The target was PhnG from Acidithiobacillus, a protein of the C-P lyase system that bacteria use to break down phosphonates. Its site comprised the edge and face of a beta sheet and a neighbouring helix.

Target sequence, possibly a single domain: MRFDETSANSTNLTSMRAHWISELAHAMFSDLADAVADAVAGVERWPEFTSINSPETGLIMVHGRMGGLGDPFPLGESTVTRCTVQDDQGYMGLAYVLGDSLAHAEIAAKLDALLQHPEWQSSLWDRIIVPLMILRTDREAQTKQENQNSRVQFFTMETMRS

Starting 70-residue minibinder: LKIKTKPKRFRTKDGDIIESSVVTDYEKKAVGVEYSNGQSAYIEFDDIPENGFKRVKFELELDFEIVEEL

A model of the two together, with the target as the first chain:
């Protein structure tokens, strides 16, 4: 009988931290800012942060070539903004956010560091991450419903015609 | 746990359509590109040089020739 080590490894690789990093990056900036404003009202004192990587927007460029001899053909590009911070207790936070919002990456990186503190993790999860998940899930459900209506109708019309 | 750009579309010399997206994968802690033919390439966040982030270039060897962007 073979053990399912792949499932166990997937569970170990899927961490709570990867989840909150993704939610912070996925959020609309206005929702993130509102959640932060709510959460800071309940905290007496925040750690101080030092930038390891100040917020910086970079360009991801993809080129392809046929074989090893041709000139590269540009296949696409996108901006990504990164930020890495360390707080005065040594927790390191990071963000990689698609787009060019420096403020978004900075807030996300600081929150990643704060969420690692045992004393704040539950509070920040409940007051920031959960509301952001709900808002994202609601937006994705509305978008999926609209896209599925379009896709279902297009597929149905195309299937009927063939 | 992935965030993707809107795909870019290309026509190959044989007339096929290939799509590509830039992807941030938070389980892999990586940024990369995925193609509609199943190919992908990623660089882990920790491997991106501190002073090289301004431009990160992926070059891929393709089994097909791109003739235009759609």
């Amino acid at each position: 009988m073979r053990f399912d080590e792949t499932s166990a490894n997937s569970t170990n690789l899927t961490s709570m931290r990867a989840h909150w990093i993704s939610e912070l990056a996925h959020a609309m900036f206005s929702d993130l800012a509102d959640a932060v404003a709510d959460a800071v009202a309940g905290v007496e004192r925040w750690p101080e942060f030092t930038s390891i990587n100040s917020p910086e927007t970079g360009l991801i460029m993809v080129h392809g070539r046929m074989g090893g001899l041709g000139d590269p053909f540009p296949l696409g590009e996108s901006t990504v903004t990164r930020c890495t911070v360390q707080d005065d207790q040594g927790y390191m936070g990071l963000a990689y956010v698609l787009g060019d919002s420096l403020a978004h990456a900075e807030i996300a990186a600081k929150l990643d560091a704060l969420l690692q503190h045992p004393e704040w993790q539950s509070s920040l999860w409940d007051r920031i991450i959960v509301p952001l998940m709900i808002l994202r899930t609601d937006r994705e459900a509305q978008t999926k419903q609209e896209n599925q209506n379009s896709r279902v109708q297009f597929f149905t019309m195309e299937t009927m015609r063939s | 746990l992935k965030i993707k750009t809107k795909p870019k579309r290309f026509r190959t010399k044989d007339g096929d359509i290939i799509e590509s997206s830039v992807v941030t994968d938070y389980e892999k802690k990586a940024v990369g590109v995925e193609y509609s033919n199943g190919q992908s390439a990623y660089i882990e966040f920790d491997d991106i040089p501190e002073n090289g982030f301004k431009r990160v270039k992926f070059e891929l060897e393709l089994d097909f020739e791109i003739v235009e962007e759609l």

Every structure and binding outcome here was computed, and none was measured.

In the starting model, binder residues 54 to 62 paired through backbone hydrogen bonds with target L59 to G67. Binder F53 lay on the target's sheet, while binder I3 and Y26 met the helix around target A25. Each mutant carried substitutions in the binder and was compared with the incumbent, the best design up to that point.

As a variant of the incumbent, Y26W with E69F was a weaker predicted binder. Binder Y26 had touched target I21, S22 and A25 and hydrogen-bonded to the backbone of target Y96, whereas binder E69 only grazed target F73. Tryptophan is bulkier and lacks the hydroxyl, a plausible cost, but the mutant could not be placed reliably.

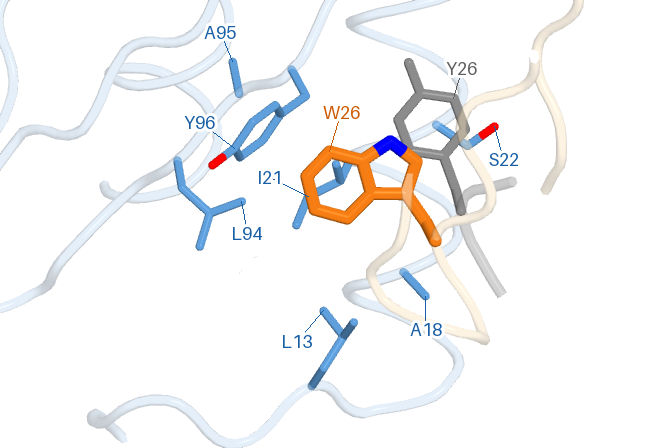
Y26W near target I21, S22 and Y96, with the old side chain gray, the new one orange and target residues blue. Throughout, dashed lines are the polar contacts of just the one model drawn; a bond that most other predictions lack is treated as absent in the text.

The mutant L1M, I3Q, F53L, E59D was classified by prediction as strongly affinity-reducing. Binder L1 and I3 had rested on the helix, F53 on the sheet, and E59 had formed a salt bridge with target R65. With several contacts at risk and no trustworthy pose, no single substitution could be blamed.

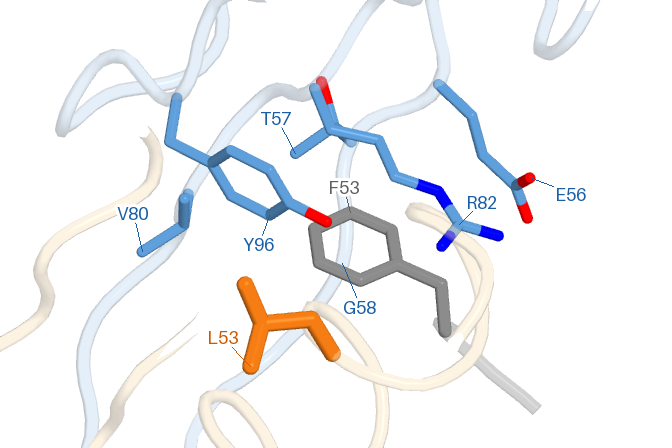
F53L overlaid on the earlier pose, near target V80, R82 and Y96.

With L60I, the modelled interaction was essentially undisturbed. This strand position kept its backbone bonds to target H63 and R65. Isoleucine added contact with target L75, but contacts with target I60 and L98 lapsed elsewhere, and the incumbent stayed.

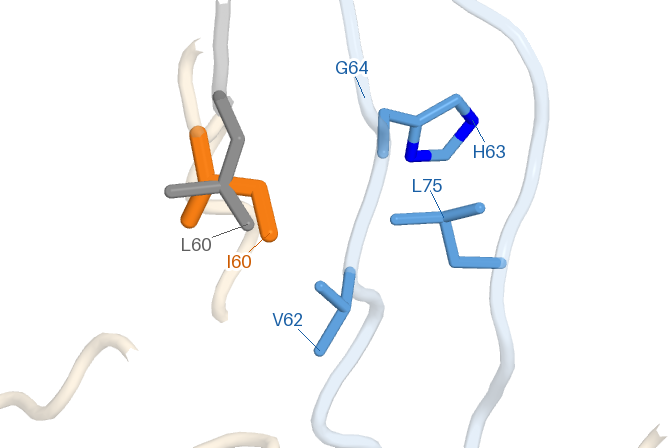
L60I beside target V62, H63, G64 and L75.

Against the incumbent, V22Q, R55M, L62E and E68W together lost heavily on predicted binding. Binder V22, R55 and L62 had touched target I60, M61 and L75 respectively, while binder E68 was peripheral. Polar groups at 22 and 62 probably suited this hydrophobic surface poorly, though no dependable structure showed it.

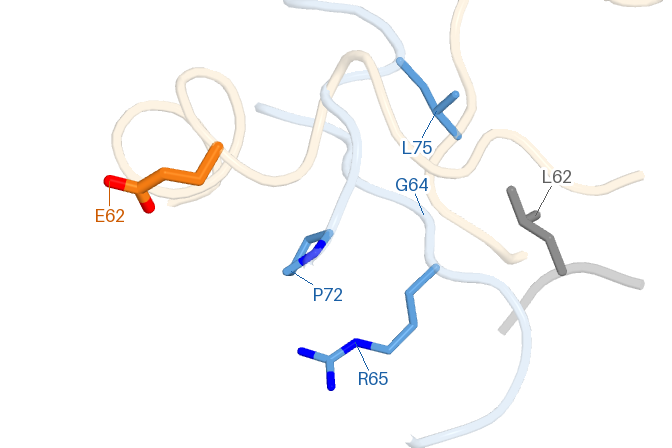
L62E overlaid on the earlier pose, near target G64, R65, P72 and L75.

When L60V was made, predicted recognition of the target continued about unaltered, and the substitution was not kept. The backbone bonds to target H63 and R65 again survived. Leucine, isoleucine and valine all served, suggesting that this position worked mainly through its backbone.

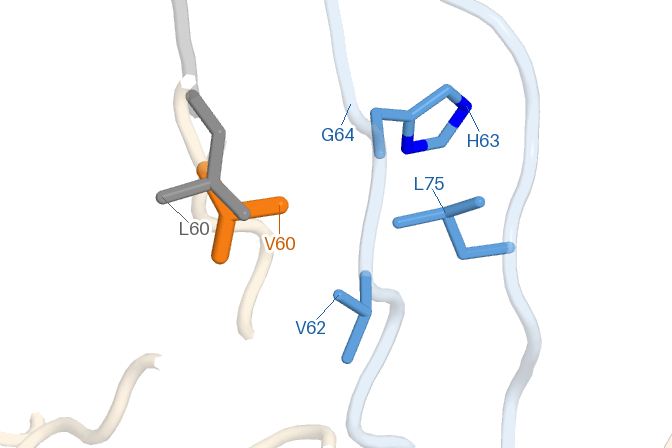
L60V beside target V62, H63, G64 and L75.

The entry combining F10V, V22H, L60D and L62Q was a predicted regression from the incumbent. Binder F10 and L62 had both covered target L75, and binder V22 had met target I60. The pose was uncertain, but reduced hydrophobic cover could have contributed, as could aspartate, a poor strand former, in the pairing strand.

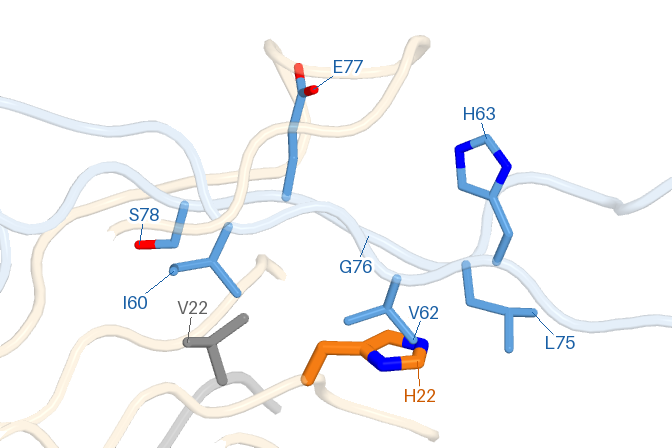
V22H overlaid on the earlier pose, near target I60, V62 and S78.

As a variant of the incumbent, the mutant I3L, F53I, K54R, F64M was expected to bind more weakly. Binder I3 had met the helix, K54 had paired with target L59, and binder F64 had skimmed target M66. Removing the broadly packed ring of binder F53 was a plausible cause, although the complex remained unresolved.

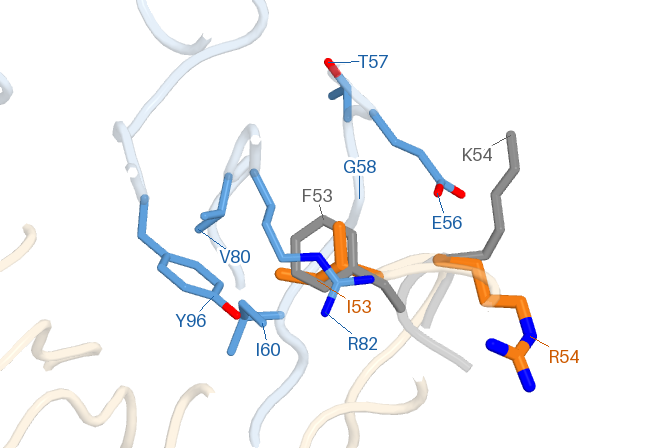
F53I and K54R near target E56, G58, V80 and Y96.

The mutant K54I, E61W received a computed classification of affinity-reducing. The original residues lay near opposite ends of the pairing segment, against target E56 and G67. Losing a lysine beside that glutamate may have cost some attraction, but no reliable pose supported the inference.

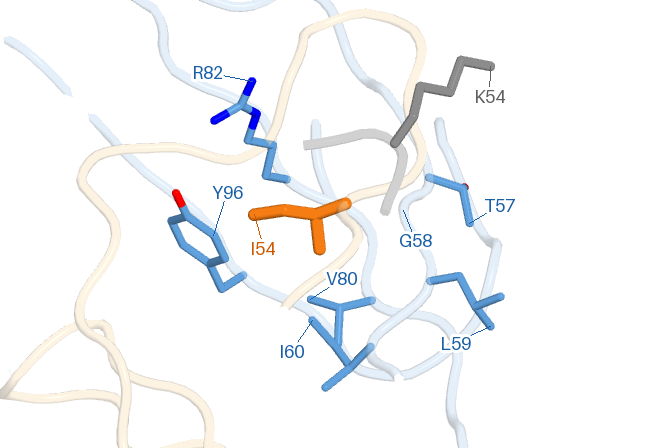
K54I overlaid on the earlier pose, near target T57, G58 and L59.

Due to F10I, E27S, F53R and F58L, the modelled interaction was severely undermined. Binder E27 had made no lasting contact, but each phenylalanine had packed against the target. Arginine at 53 would also have put positive charge near target R82, although the mutant's placement was uncertain.

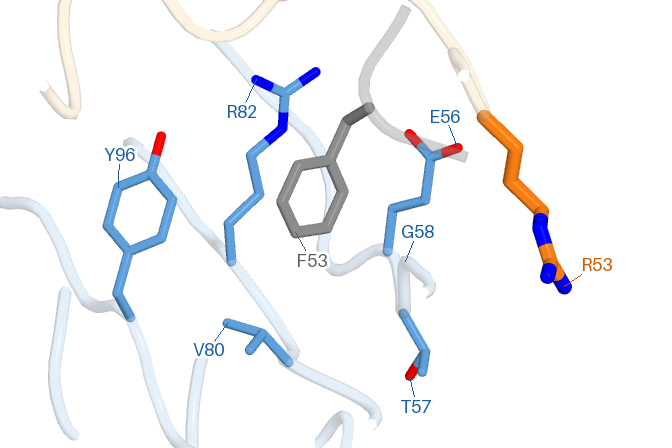
F53R overlaid on the earlier pose, near target E56, V80, R82 and Y96.

Against the incumbent, F10V with V33A lost on predicted binding. Binder F10 had covered target F73 and L75, and binder V33 had touched target V62. Shortening both strand side chains probably left gaps, though the model gave no firm pose.

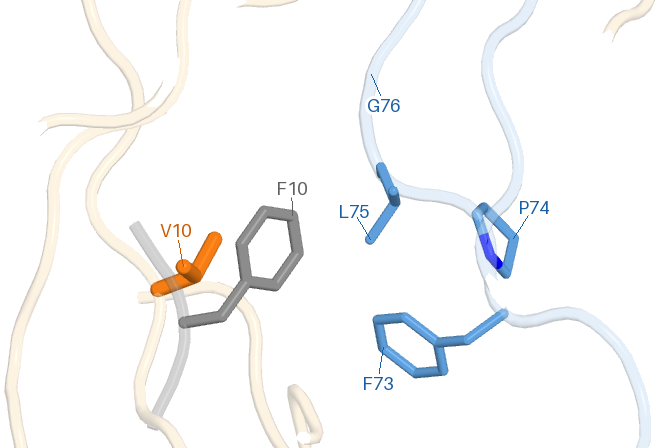
F10V beside target F73, P74, L75 and G76.

When T24I was made, predicted recognition improved greatly, and this mutant became the incumbent. Threonine, in the binder's third strand, had only brushed target Y96 and L98. Isoleucine packed against both and reached target V80 and V97. It retained the beta branching that suits a strand while replacing a hydroxyl with a larger hydrocarbon group, which apparently filled an underused hydrophobic patch.

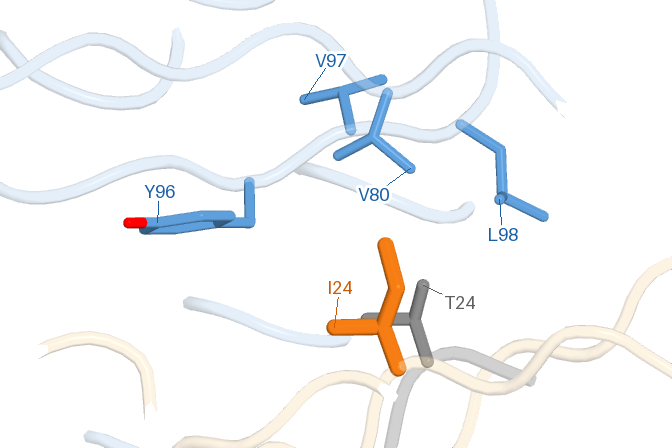
T24I among target V80, Y96, V97 and L98.

The entry V22I, E50K, F58I, L60I was a computed improvement on the incumbent, and all four substitutions were carried forward. Binder I22 traded target I60 for V62 and E77, while binder I58 gave up target V62. Binder K50, in a loop, kept the backbone bond to target R82 and added a hydrogen bond to the backbone of target I52. Strand pairing at 58 and 60 held. Since L60I alone had been neutral, the gain probably arose among the other three.

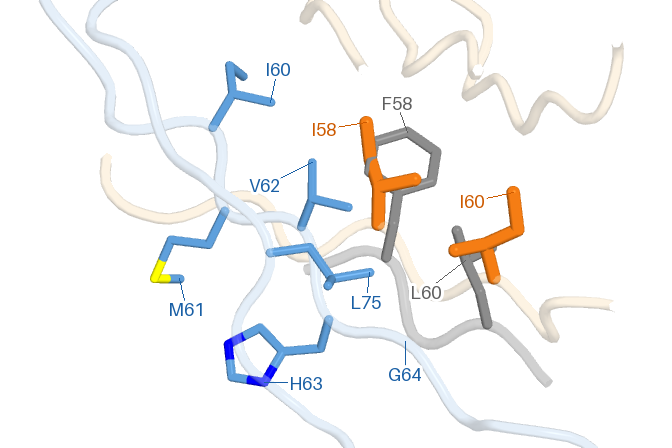
F58I and L60I along target I60 to G64, with L75 nearby.

As a variant of this incumbent, E19K with F45E was a far weaker predicted binder. Binder position 19 made no stable contact in either form. The binder's loop residue F45 had lain against target L94 and Y96, whereas glutamate formed a salt bridge with target R82 and a hydrogen bond to Y96. These polar bonds apparently failed to repay the lost packing, which included that of binder F53 against target Y96.

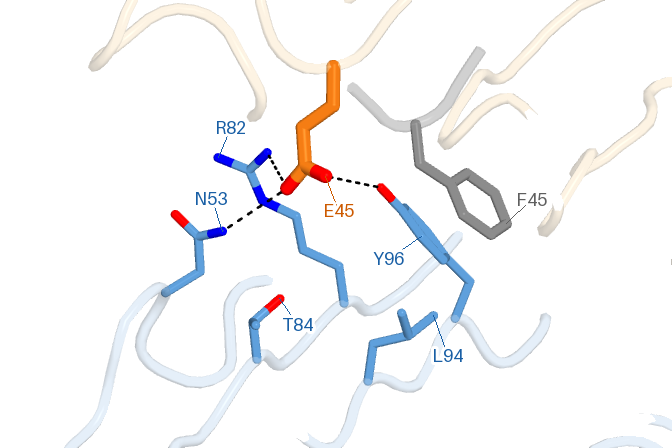
F45E near target R82, L94 and Y96.

For the mutant L1M, K4Y, R9K, F53L, the predicted classification was affinity-reducing. Binder residue 1 shifted from target A18 and H19 to S22 and R136, while positions 4 and 9 had little or no contact. Binder L53 gained a backbone bond to target L59 but no longer reached target T57, V80, T81 or Y96. That shrunken footprint was a likely cause, though it was not isolated.

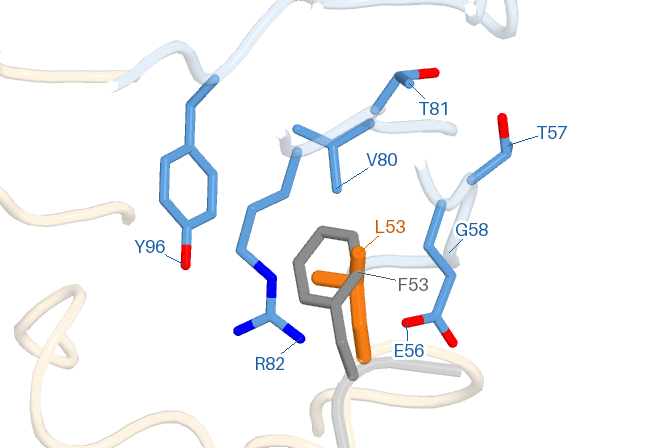
F53L near target E56, G58, V80, R82 and Y96.

Due to I3L and K29M, the modelled interaction was reinforced, and both entered the incumbent. Binder L3 touched target A25, H26 and L98, just as isoleucine had. Methionine at strand position 29 removed a positive charge near target R17 and packed against target L94. Relief of repulsion and added packing seemed the likelier explanation, although neither substitution was tried alone.

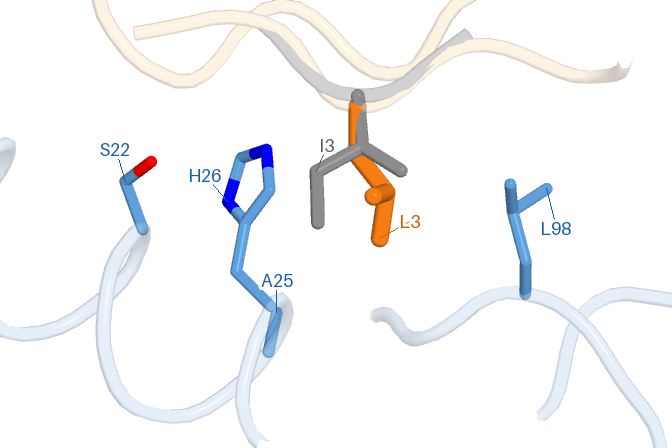
I3L beside target S22, A25, H26 and L98.

Against the incumbent, F53Q lost by a wide margin on predicted binding. Phenylalanine had spanned target E56 to G58, V80 to R82, and Y96, whereas glutamine merely grazed E56 and R82. This single substitution gave the clearest evidence that the patch favored a broad, flat, nonpolar side chain.

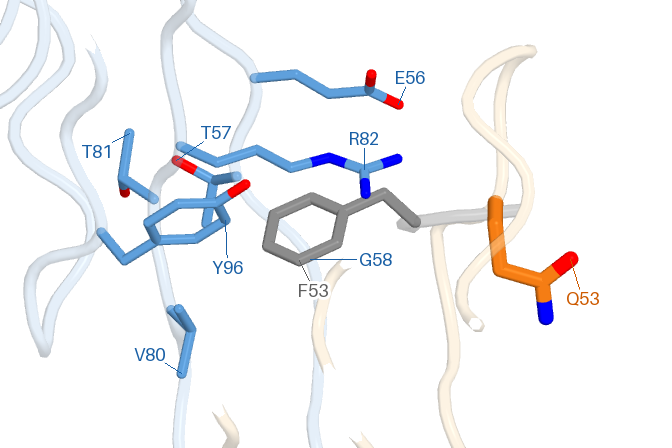
F53Q near target E56, V80, R82 and Y96.

When F45W was made, predicted recognition continued much as before, and the incumbent stayed. Tryptophan preserved the packing against target L94 and Y96, though binder M29 lost its contact with target L94. Either aromatic ring seemed adequate here.

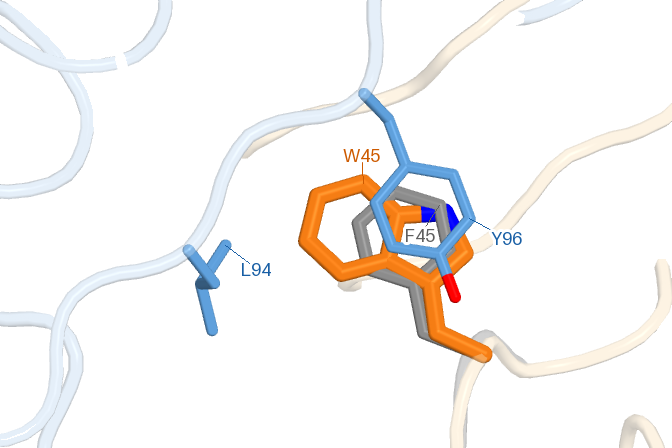
F45W beside target L94 and Y96.

The entry K50L with F53D was a large predicted regression from the incumbent. Binder L50 lost the hydrogen bonds to target I52 and R82, and binder D53 held no persistent contact. A short, charged side chain presumably could not replace the ring, though both substitutions may have contributed.

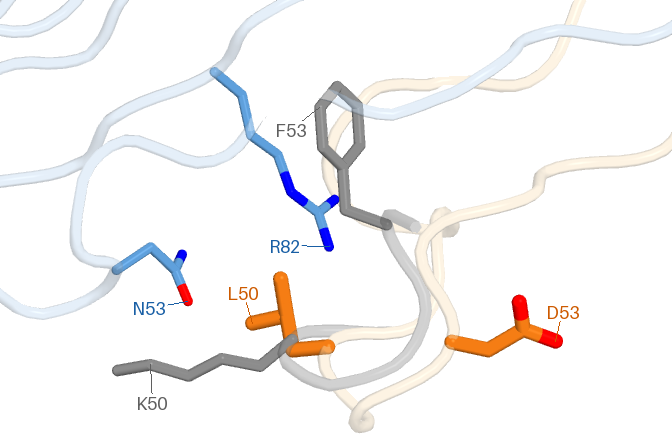
F53D and K50L near target N53 and R82, with the old binder overlaid on the new pose.

The best design overall carried I3L, V22I, T24I, K29M, E50K, F58I and L60I. It ranked far above the start in predicted binding, with a confidently modelled interface.

Its sequence: LKLKTKPKRFRTKDGDIIESSIVIDYEKMAVGVEYSNGQSAYIEFDDIPKNGFKRVKIEIELDFEIVEEL

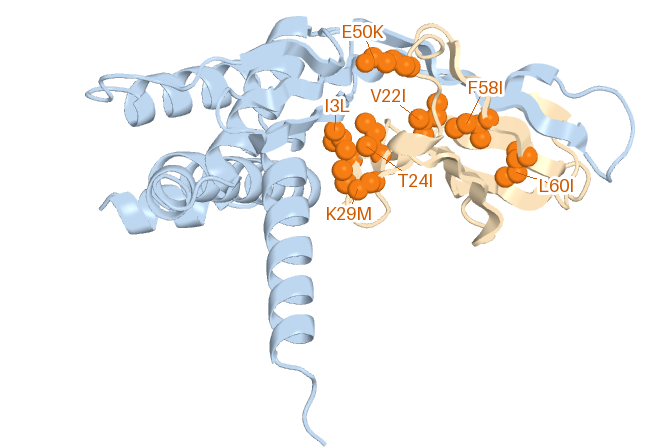
The whole final complex, with the target pale blue, the binder pale orange and side chains that differ from the start as orange spheres.

The predictions favored a binder that paired residues 54 to 62 with the target's edge from L59 to R65 and covered the adjoining sheet with hydrophobic side chains. The clearest preferences were isoleucine at binder position 24 and phenylalanine at 53, both against target V80 and Y96. Binder position 45 accepted phenylalanine or tryptophan, and 60 accepted leucine, isoleucine or valine. Evidence from combined substitutions also supported leucine at 3, isoleucine at 22 and 58, tyrosine at 26, methionine at 29 and lysine at 50. The models disfavored losing the ring at 53 and, less certainly, shrinking 10 and 33, placing positive charge near target R17, or putting polar groups at 22, 45 and 62, even where a new salt bridge formed.